# A nanobody against a DUF4242 domain-containing protein

The target was the DUF4242 domain-containing protein from Pseudoxanthomonas winnipegensis.

Target sequence: MLLRRVTPCKTVRATIRLPRVHATSFEEAIVPKYVIERDIPGAGKLTPAELNGISQQSCSVLHGMGPQIQWLHSYVTDDKIYCVYIAPDEASVREHAAKGGFPANSVAQVRTVIDPTTAEA

Starting nanobody, numbered sequentially rather than by an antibody scheme: QVQLQESGGGLVQAGGSLRLSCAASGRTSSIYSMGWFRQAPGKEREFVATIFLKIGITYYTDSVKGRFTISRDNAKNTVYLQMNSLKPDDTAVYYCAAALRYSSDFYREEKYDYWGQGTQVTVSS

Backbone model:
Amino acid sequence: MLLRRVTPCKTVRATIRLPRVHATSFEEAIVPKYVIERDIPGAGKLTPAELNGISQQSCSVLHGMGPQIQWLHSYVTDDKIYCVYIAPDEASVREHAAKGGFPANSVAQVRTVIDPTTAEA
Amino acid sequence: QVQLQESGGGLVQAGGSLRLSCAASGRTSSIYSMGWFRQAPGKEREFVATIFLKIGITYYTDSVKGRFTISRDNAKNTVYLQMNSLKPDDTAVYYCAAALRYSSDFYREEKYDYWGQGTQVTVSS
């Protein structure tokens, strides 16, 4: 019985369409995506209970910040956690980090995503 | 503008337990992490344990893993060091320390901005 308990950050999306007053159209607005690198020595050995606690802290902060910032998922490696977020700007990502007490060693905006299909030019 | 006050030190027999407390006052909302260092007579001050206050991640020096537990009560701005299975080698003055910023070098005393006065722990055989 791990993360089955409902969390405040239930919404998981790669892309969220938001209304825009002027841009092309309502359906084509895309909120920026960010990758955050966090130095957490021993991250790969965090227990499920410790990860649950960290996740609850993140979700609590996100609940207070509103829906414009969303946590998509994170990759936990030996000594780092790489987090993927949707947010209006880098400042929002860093505000979440500050409020939650998370390291934000690097915050990089995603410009594009590639995969094997990209080779099909 | 942060003050740290340790308590809970004393004399205990080997194999015994003590719980140290460190209460923070002042601008405590600016504290990122709190931890413990210790200094035995004639030795340099060494890292014991730290906790990152909001996310709850803890780190320990190898010689205390499994015996010492650091914990926090954020509502009271207090951290605790529960010391079990104490050994004569644990005899030292224990210092509480607070850092205002994250550092992956959390084991280095230079990364801590505020220090308590220390509390003596003596473990007799």

Every structure and every judgement of binding here came from computation, not from measurement.

## CDR2 and CDR3 around target G101 to P103

The first variant changed I to F at binder position 55, and the modelled interface deteriorated sharply. In the starting design, which served as the initial reference, this CDR2 isoleucine rested against the target's loop residues G101 and F102. Phenylalanine is also hydrophobic, but its broad, flat ring may not have suited a space occupied by a compact, branched side chain. The variant could not be placed reliably on the target, so its new contacts were unknown.

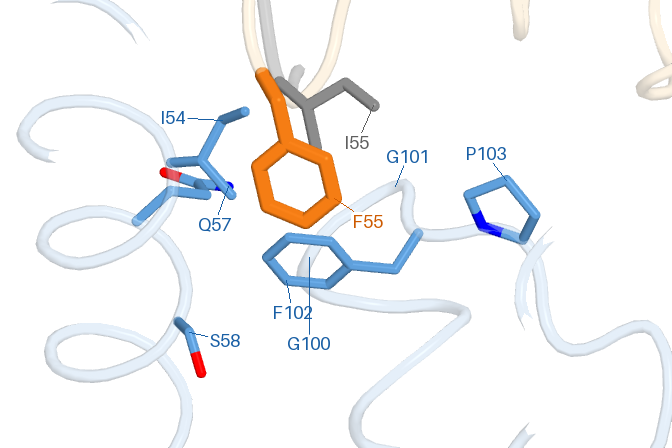
I to F at position 55, laid onto the reference pose near target G101 and F102, with the old side chain gray, the new one orange and target residues blue. Dashes in these pictures mark polar contacts in a single prediction; the discussion ignores those that don't recur across predictions.

Changing Y to K at binder position 102, in CDR3, greatly decreased predicted affinity. The tyrosine had formed a hydrogen bond to the backbone of target D39 and lain against target P103. With lysine, no dependable complex emerged. Lysine can donate hydrogen bonds, but its flexible, charged chain was probably a poor substitute for a ring that could cover a proline while holding a hydroxyl in place.

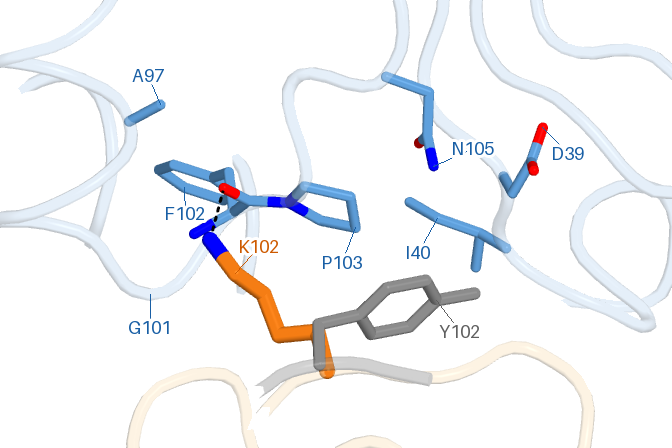
Y to K at position 102, with target residues including D39, P103 and N105.

The substitution of I to V at binder position 55 was expected to hurt binding badly. Valine keeps the branching of isoleucine and is only one carbon smaller, yet the binder's placement became uncertain. The extra reach of isoleucine may have been needed to meet target G101 and F102.

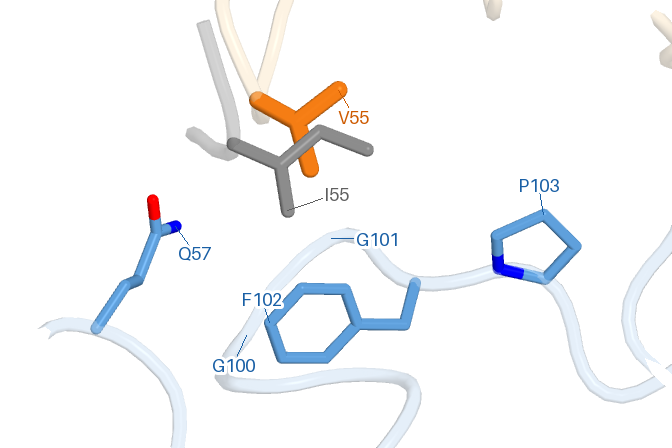
I to V at position 55, beside target Q57 and G100 to P103.

With I to Y at binder position 55, predicted affinity again fell steeply. The contacts with target G101 and F102 gave way to a model too uncertain to interpret. Tyrosine and phenylalanine had now fared alike, suggesting that an aromatic ring was the wrong shape here with or without a hydroxyl.

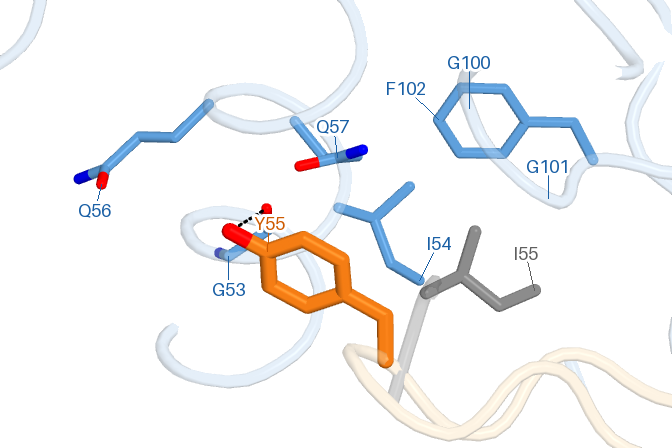
I to Y at position 55, among target residues including I54, Q57, G101 and F102.

## CDR1 and CDR2 along the target's helices and loops

The modelled interface deteriorated severely when K was changed to L at binder position 54. This CDR2 lysine had run alongside target G100 and G101 and donated a hydrogen bond to the backbone of target K99, near the end of a helix. Exposed carbonyls at a helix end generally welcome a positive charge. Leucine offers neither that charge nor a side-chain donor, which may explain why no trustworthy arrangement was found.

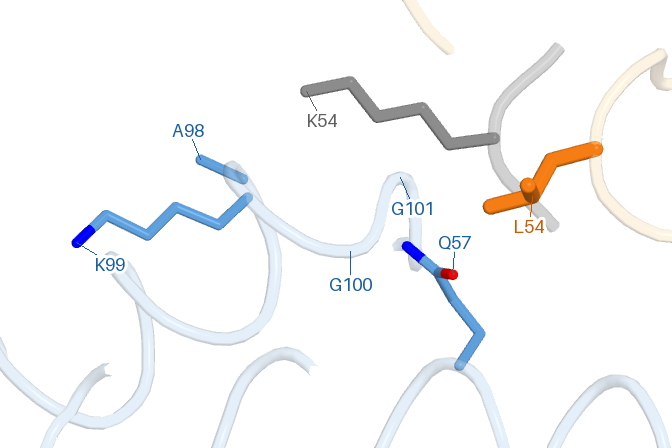
K to L at position 54, with target Q57 and A98 to G101.

A variant with I to V at binder position 57, also in CDR2, showed a large decrease in predicted affinity. The isoleucine had bridged target I40, in a loop, and target I54, in a helix. Hydrophobic contacts depend on close approach, and valine may have been too short to span this patch, although its own contacts could not be established.

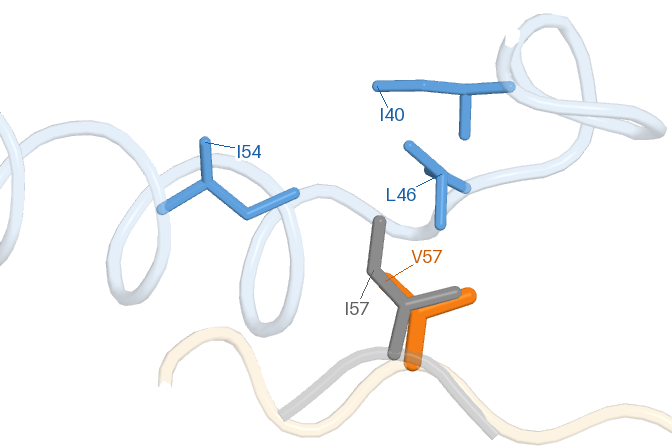
I to V at position 57, facing target I40, L46 and I54.

In CDR1, Y to F at binder position 32 left predicted affinity essentially unchanged. Tyrosine had both touched target G101 and hydrogen-bonded to its backbone. Phenylalanine kept the contact and lost the bond, which implied that the hydroxyl contributed little in this setting. The reference retained tyrosine.

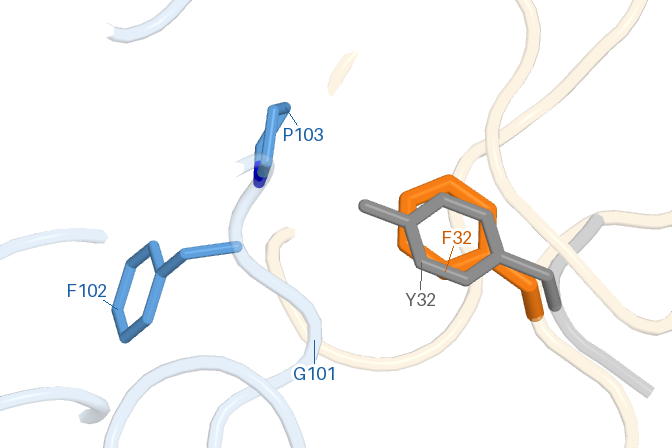
Y to F at position 32, next to target G101, F102 and P103.

Changing Y to M at binder position 59 was expected to hurt a great deal. This CDR2 tyrosine had leaned on target P41 and formed a hydrogen bond to its backbone. Methionine has neither a flat face to lay against proline nor a hydroxyl, and the variant had no well-defined placement. Either loss could have been responsible.

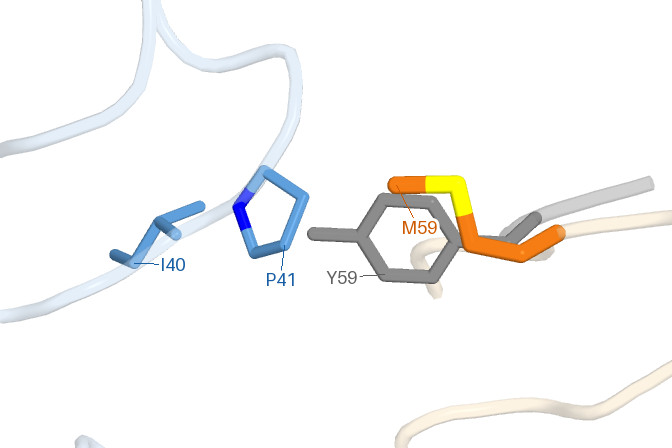
Y to M at position 59, with target I40 and P41.

The substitution of I to P at binder position 55 made the modelled interface much poorer. No reliable geometry replaced the fit of isoleucine against target G101 and F102. Proline has less reach, restricts the backbone and removes an amide hydrogen, so it may have disturbed the CDR2 loop as well as the contact. The starting design remained the reference.

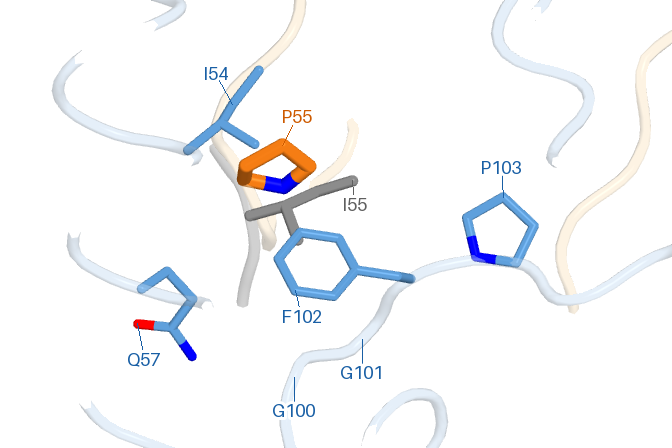
I to P at position 55, near target I54, Q57 and G100 to P103.

## CDR3 beside target P41

When F was changed to Y at binder position 106, the modelled interface improved. Both rings lay against target P41, and the added hydroxyl made no identified hydrogen bond to the target, so the contacts did not explain the gain. One possibility was that a more polar ring tip suited a partly exposed site. This variant became the reference, and Y106 was carried forward.

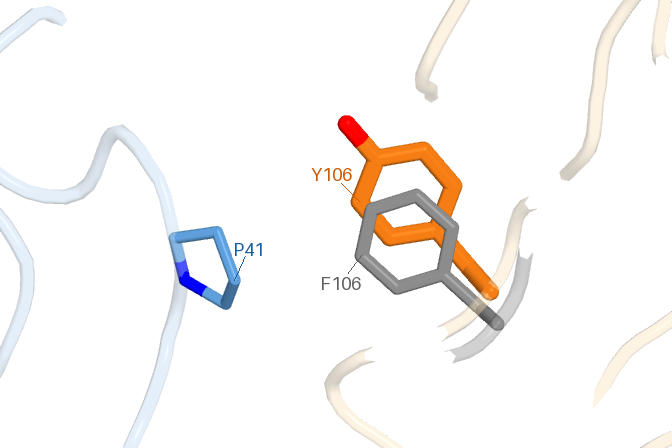
F to Y at position 106, beside target P41.

Predicted affinity decreased sharply from the new reference with Y to R at binder position 106. The ring contact with target P41 was removed, and the binder could no longer be positioned with assurance. Since phenylalanine and tyrosine had both been accommodated, the proline probably favored an aromatic partner over a long, charged one.

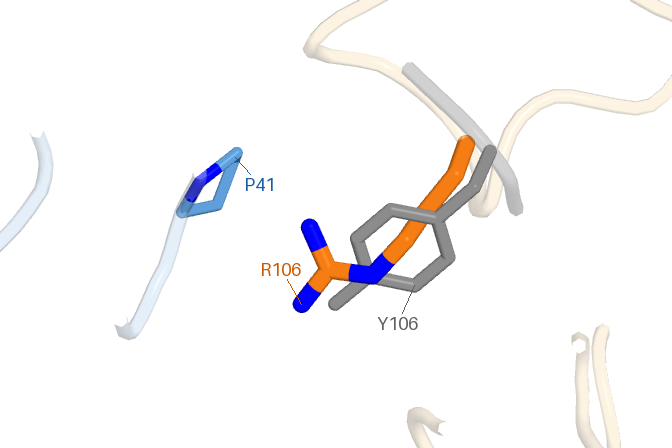
Y to R at position 106, shown with target P41.

## CDR2 and CDR1 near target I54, G101 and F102

Changing I to A at binder position 57 caused the modelled interface to deteriorate greatly. In the Y106 reference, the isoleucine touched target L46 and I54, a slightly different part of the same hydrophobic patch. Alanine gave no interpretable complex. Together with the valine result, this suggested that shortening the side chain left the patch poorly covered.

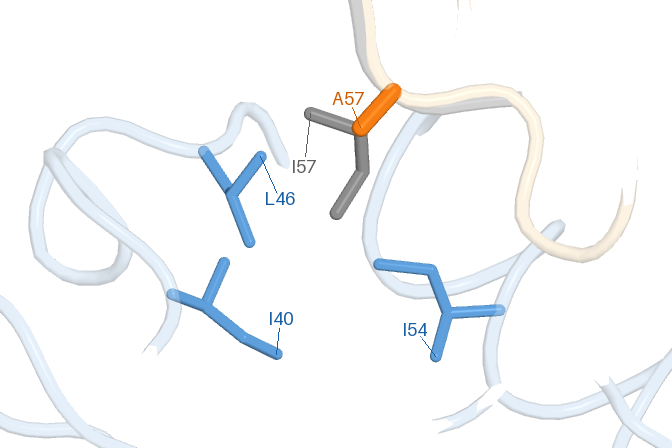
I to A at position 57, laid onto the reference pose with target I40, L46 and I54.

A large loss of predicted affinity followed I to T at binder position 55. The reference isoleucine sat against target F102, whereas the contacts of threonine could not be assigned. Threonine is branched in the same way but is shorter and polar. As aromatic, smaller and cyclic replacements had all done badly, the position appeared to depend on the particular shape of isoleucine, beyond hydrophobicity alone.

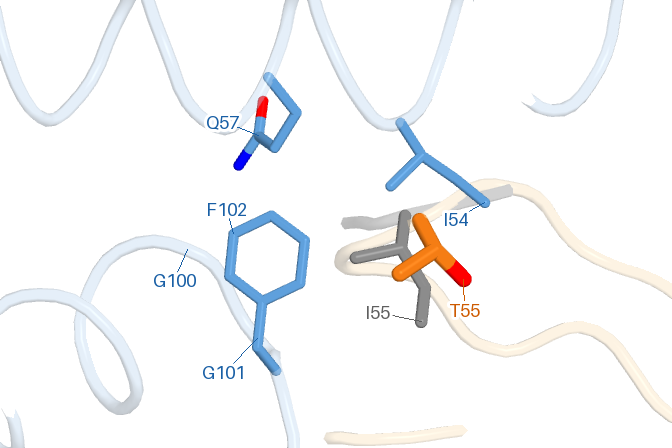
I to T at position 55, laid onto the reference pose near target I54, Q57 and G100 to F102.

The substitution of Y to F at binder position 32, now made in the presence of Y106, was expected to hurt. In this reference, Y32 touched target G101 without the earlier hydrogen bond, and phenylalanine touched it too, so no lost contact accounted for the decline. A substitution that had been neutral in one background was unfavorable in a very similar one, and tyrosine stayed.

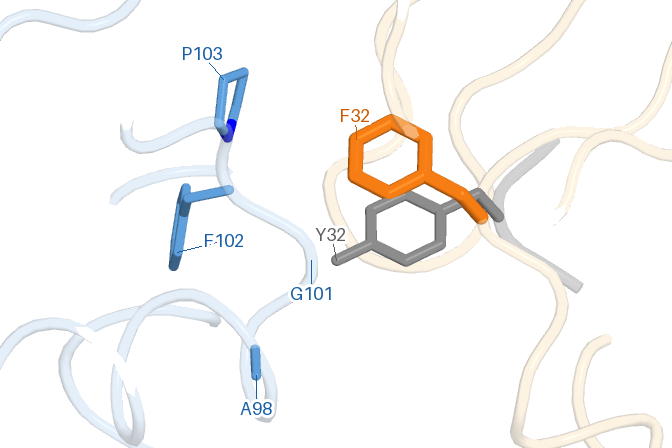
Y to F at position 32, with target A98, G101, F102 and P103.

## CDR2 near target I40 and P103

With F to W at binder position 52, predicted affinity increased greatly. The phenylalanine had made no consistent contact with the target, whereas tryptophan reached both I40 and P103. Its larger ring system probably filled space between these target loops, which other binder residues already engaged.

Elsewhere, binder Y102 gained a hydrogen bond to target N105. The benefit may therefore have come partly from the new hydrophobic contacts and partly from a better seating of CDR3. The variant became the reference.

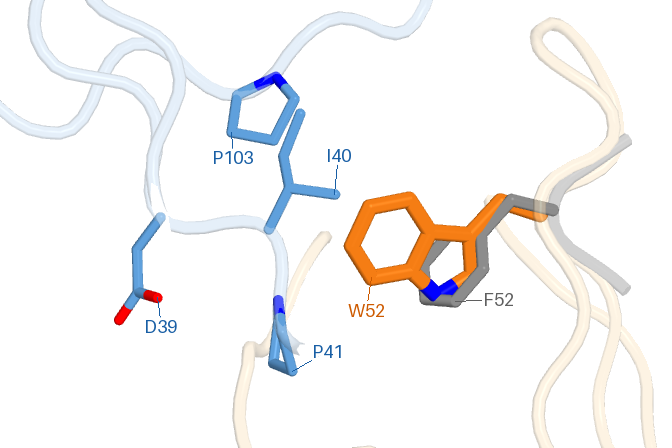
F to W at position 52, with target D39, I40, P41 and P103.

## The interface as a whole

The best design overall combined F to Y at position 106 with F to W at position 52. Its interface was modelled with confidence and was much improved over that of the starting nanobody.

Final sequence: QVQLQESGGGLVQAGGSLRLSCAASGRTSSIYSMGWFRQAPGKEREFVATIWLKIGITYYTDSVKGRFTISRDNAKNTVYLQMNSLKPDDTAVYYCAAALRYSSDYYREEKYDYWGQGTQVTVSS

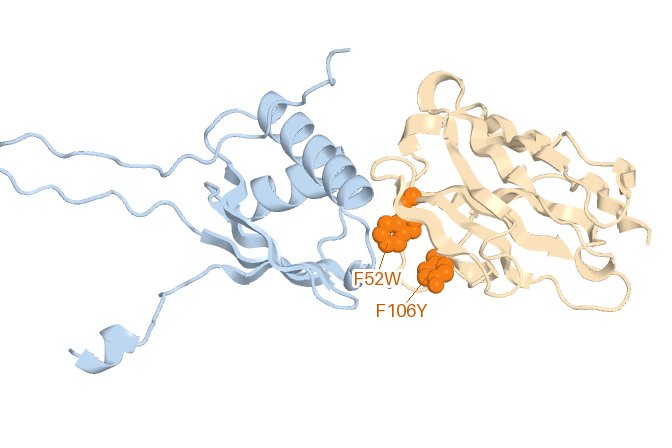
The whole final complex, with the target pale blue, the binder pale orange and the substituted side chains W52 and Y106 as orange spheres.

The predictions favored aromatic binder side chains around the target's loop prolines. W52 spanned target I40 and P103, while Y59 and Y106 met target P41, as did the small S104 in the final model. Binder Y102 covered target P103 and hydrogen-bonded to target N105. The other hydrogen bonds went to the target's backbone, from binder Y32 to G101, K54 to K99, Y59 to P41 and Y102 to D39. These pointed to keeping donors at those positions, although the evidence for the Y32 hydroxyl was mixed.

At binder positions 55 and 57, the predictions favored isoleucine, facing target F102 and the patch around target I40 and I54 respectively. The changes to avoid were shortening either isoleucine, putting an aromatic ring, proline or threonine at 55, replacing K54 with leucine, and trading the rings at 59, 102 or 106 for flexible chains. The most favorable models kept this arrangement intact, with tyrosine at 106 and a ring at 52 large enough to reach the target.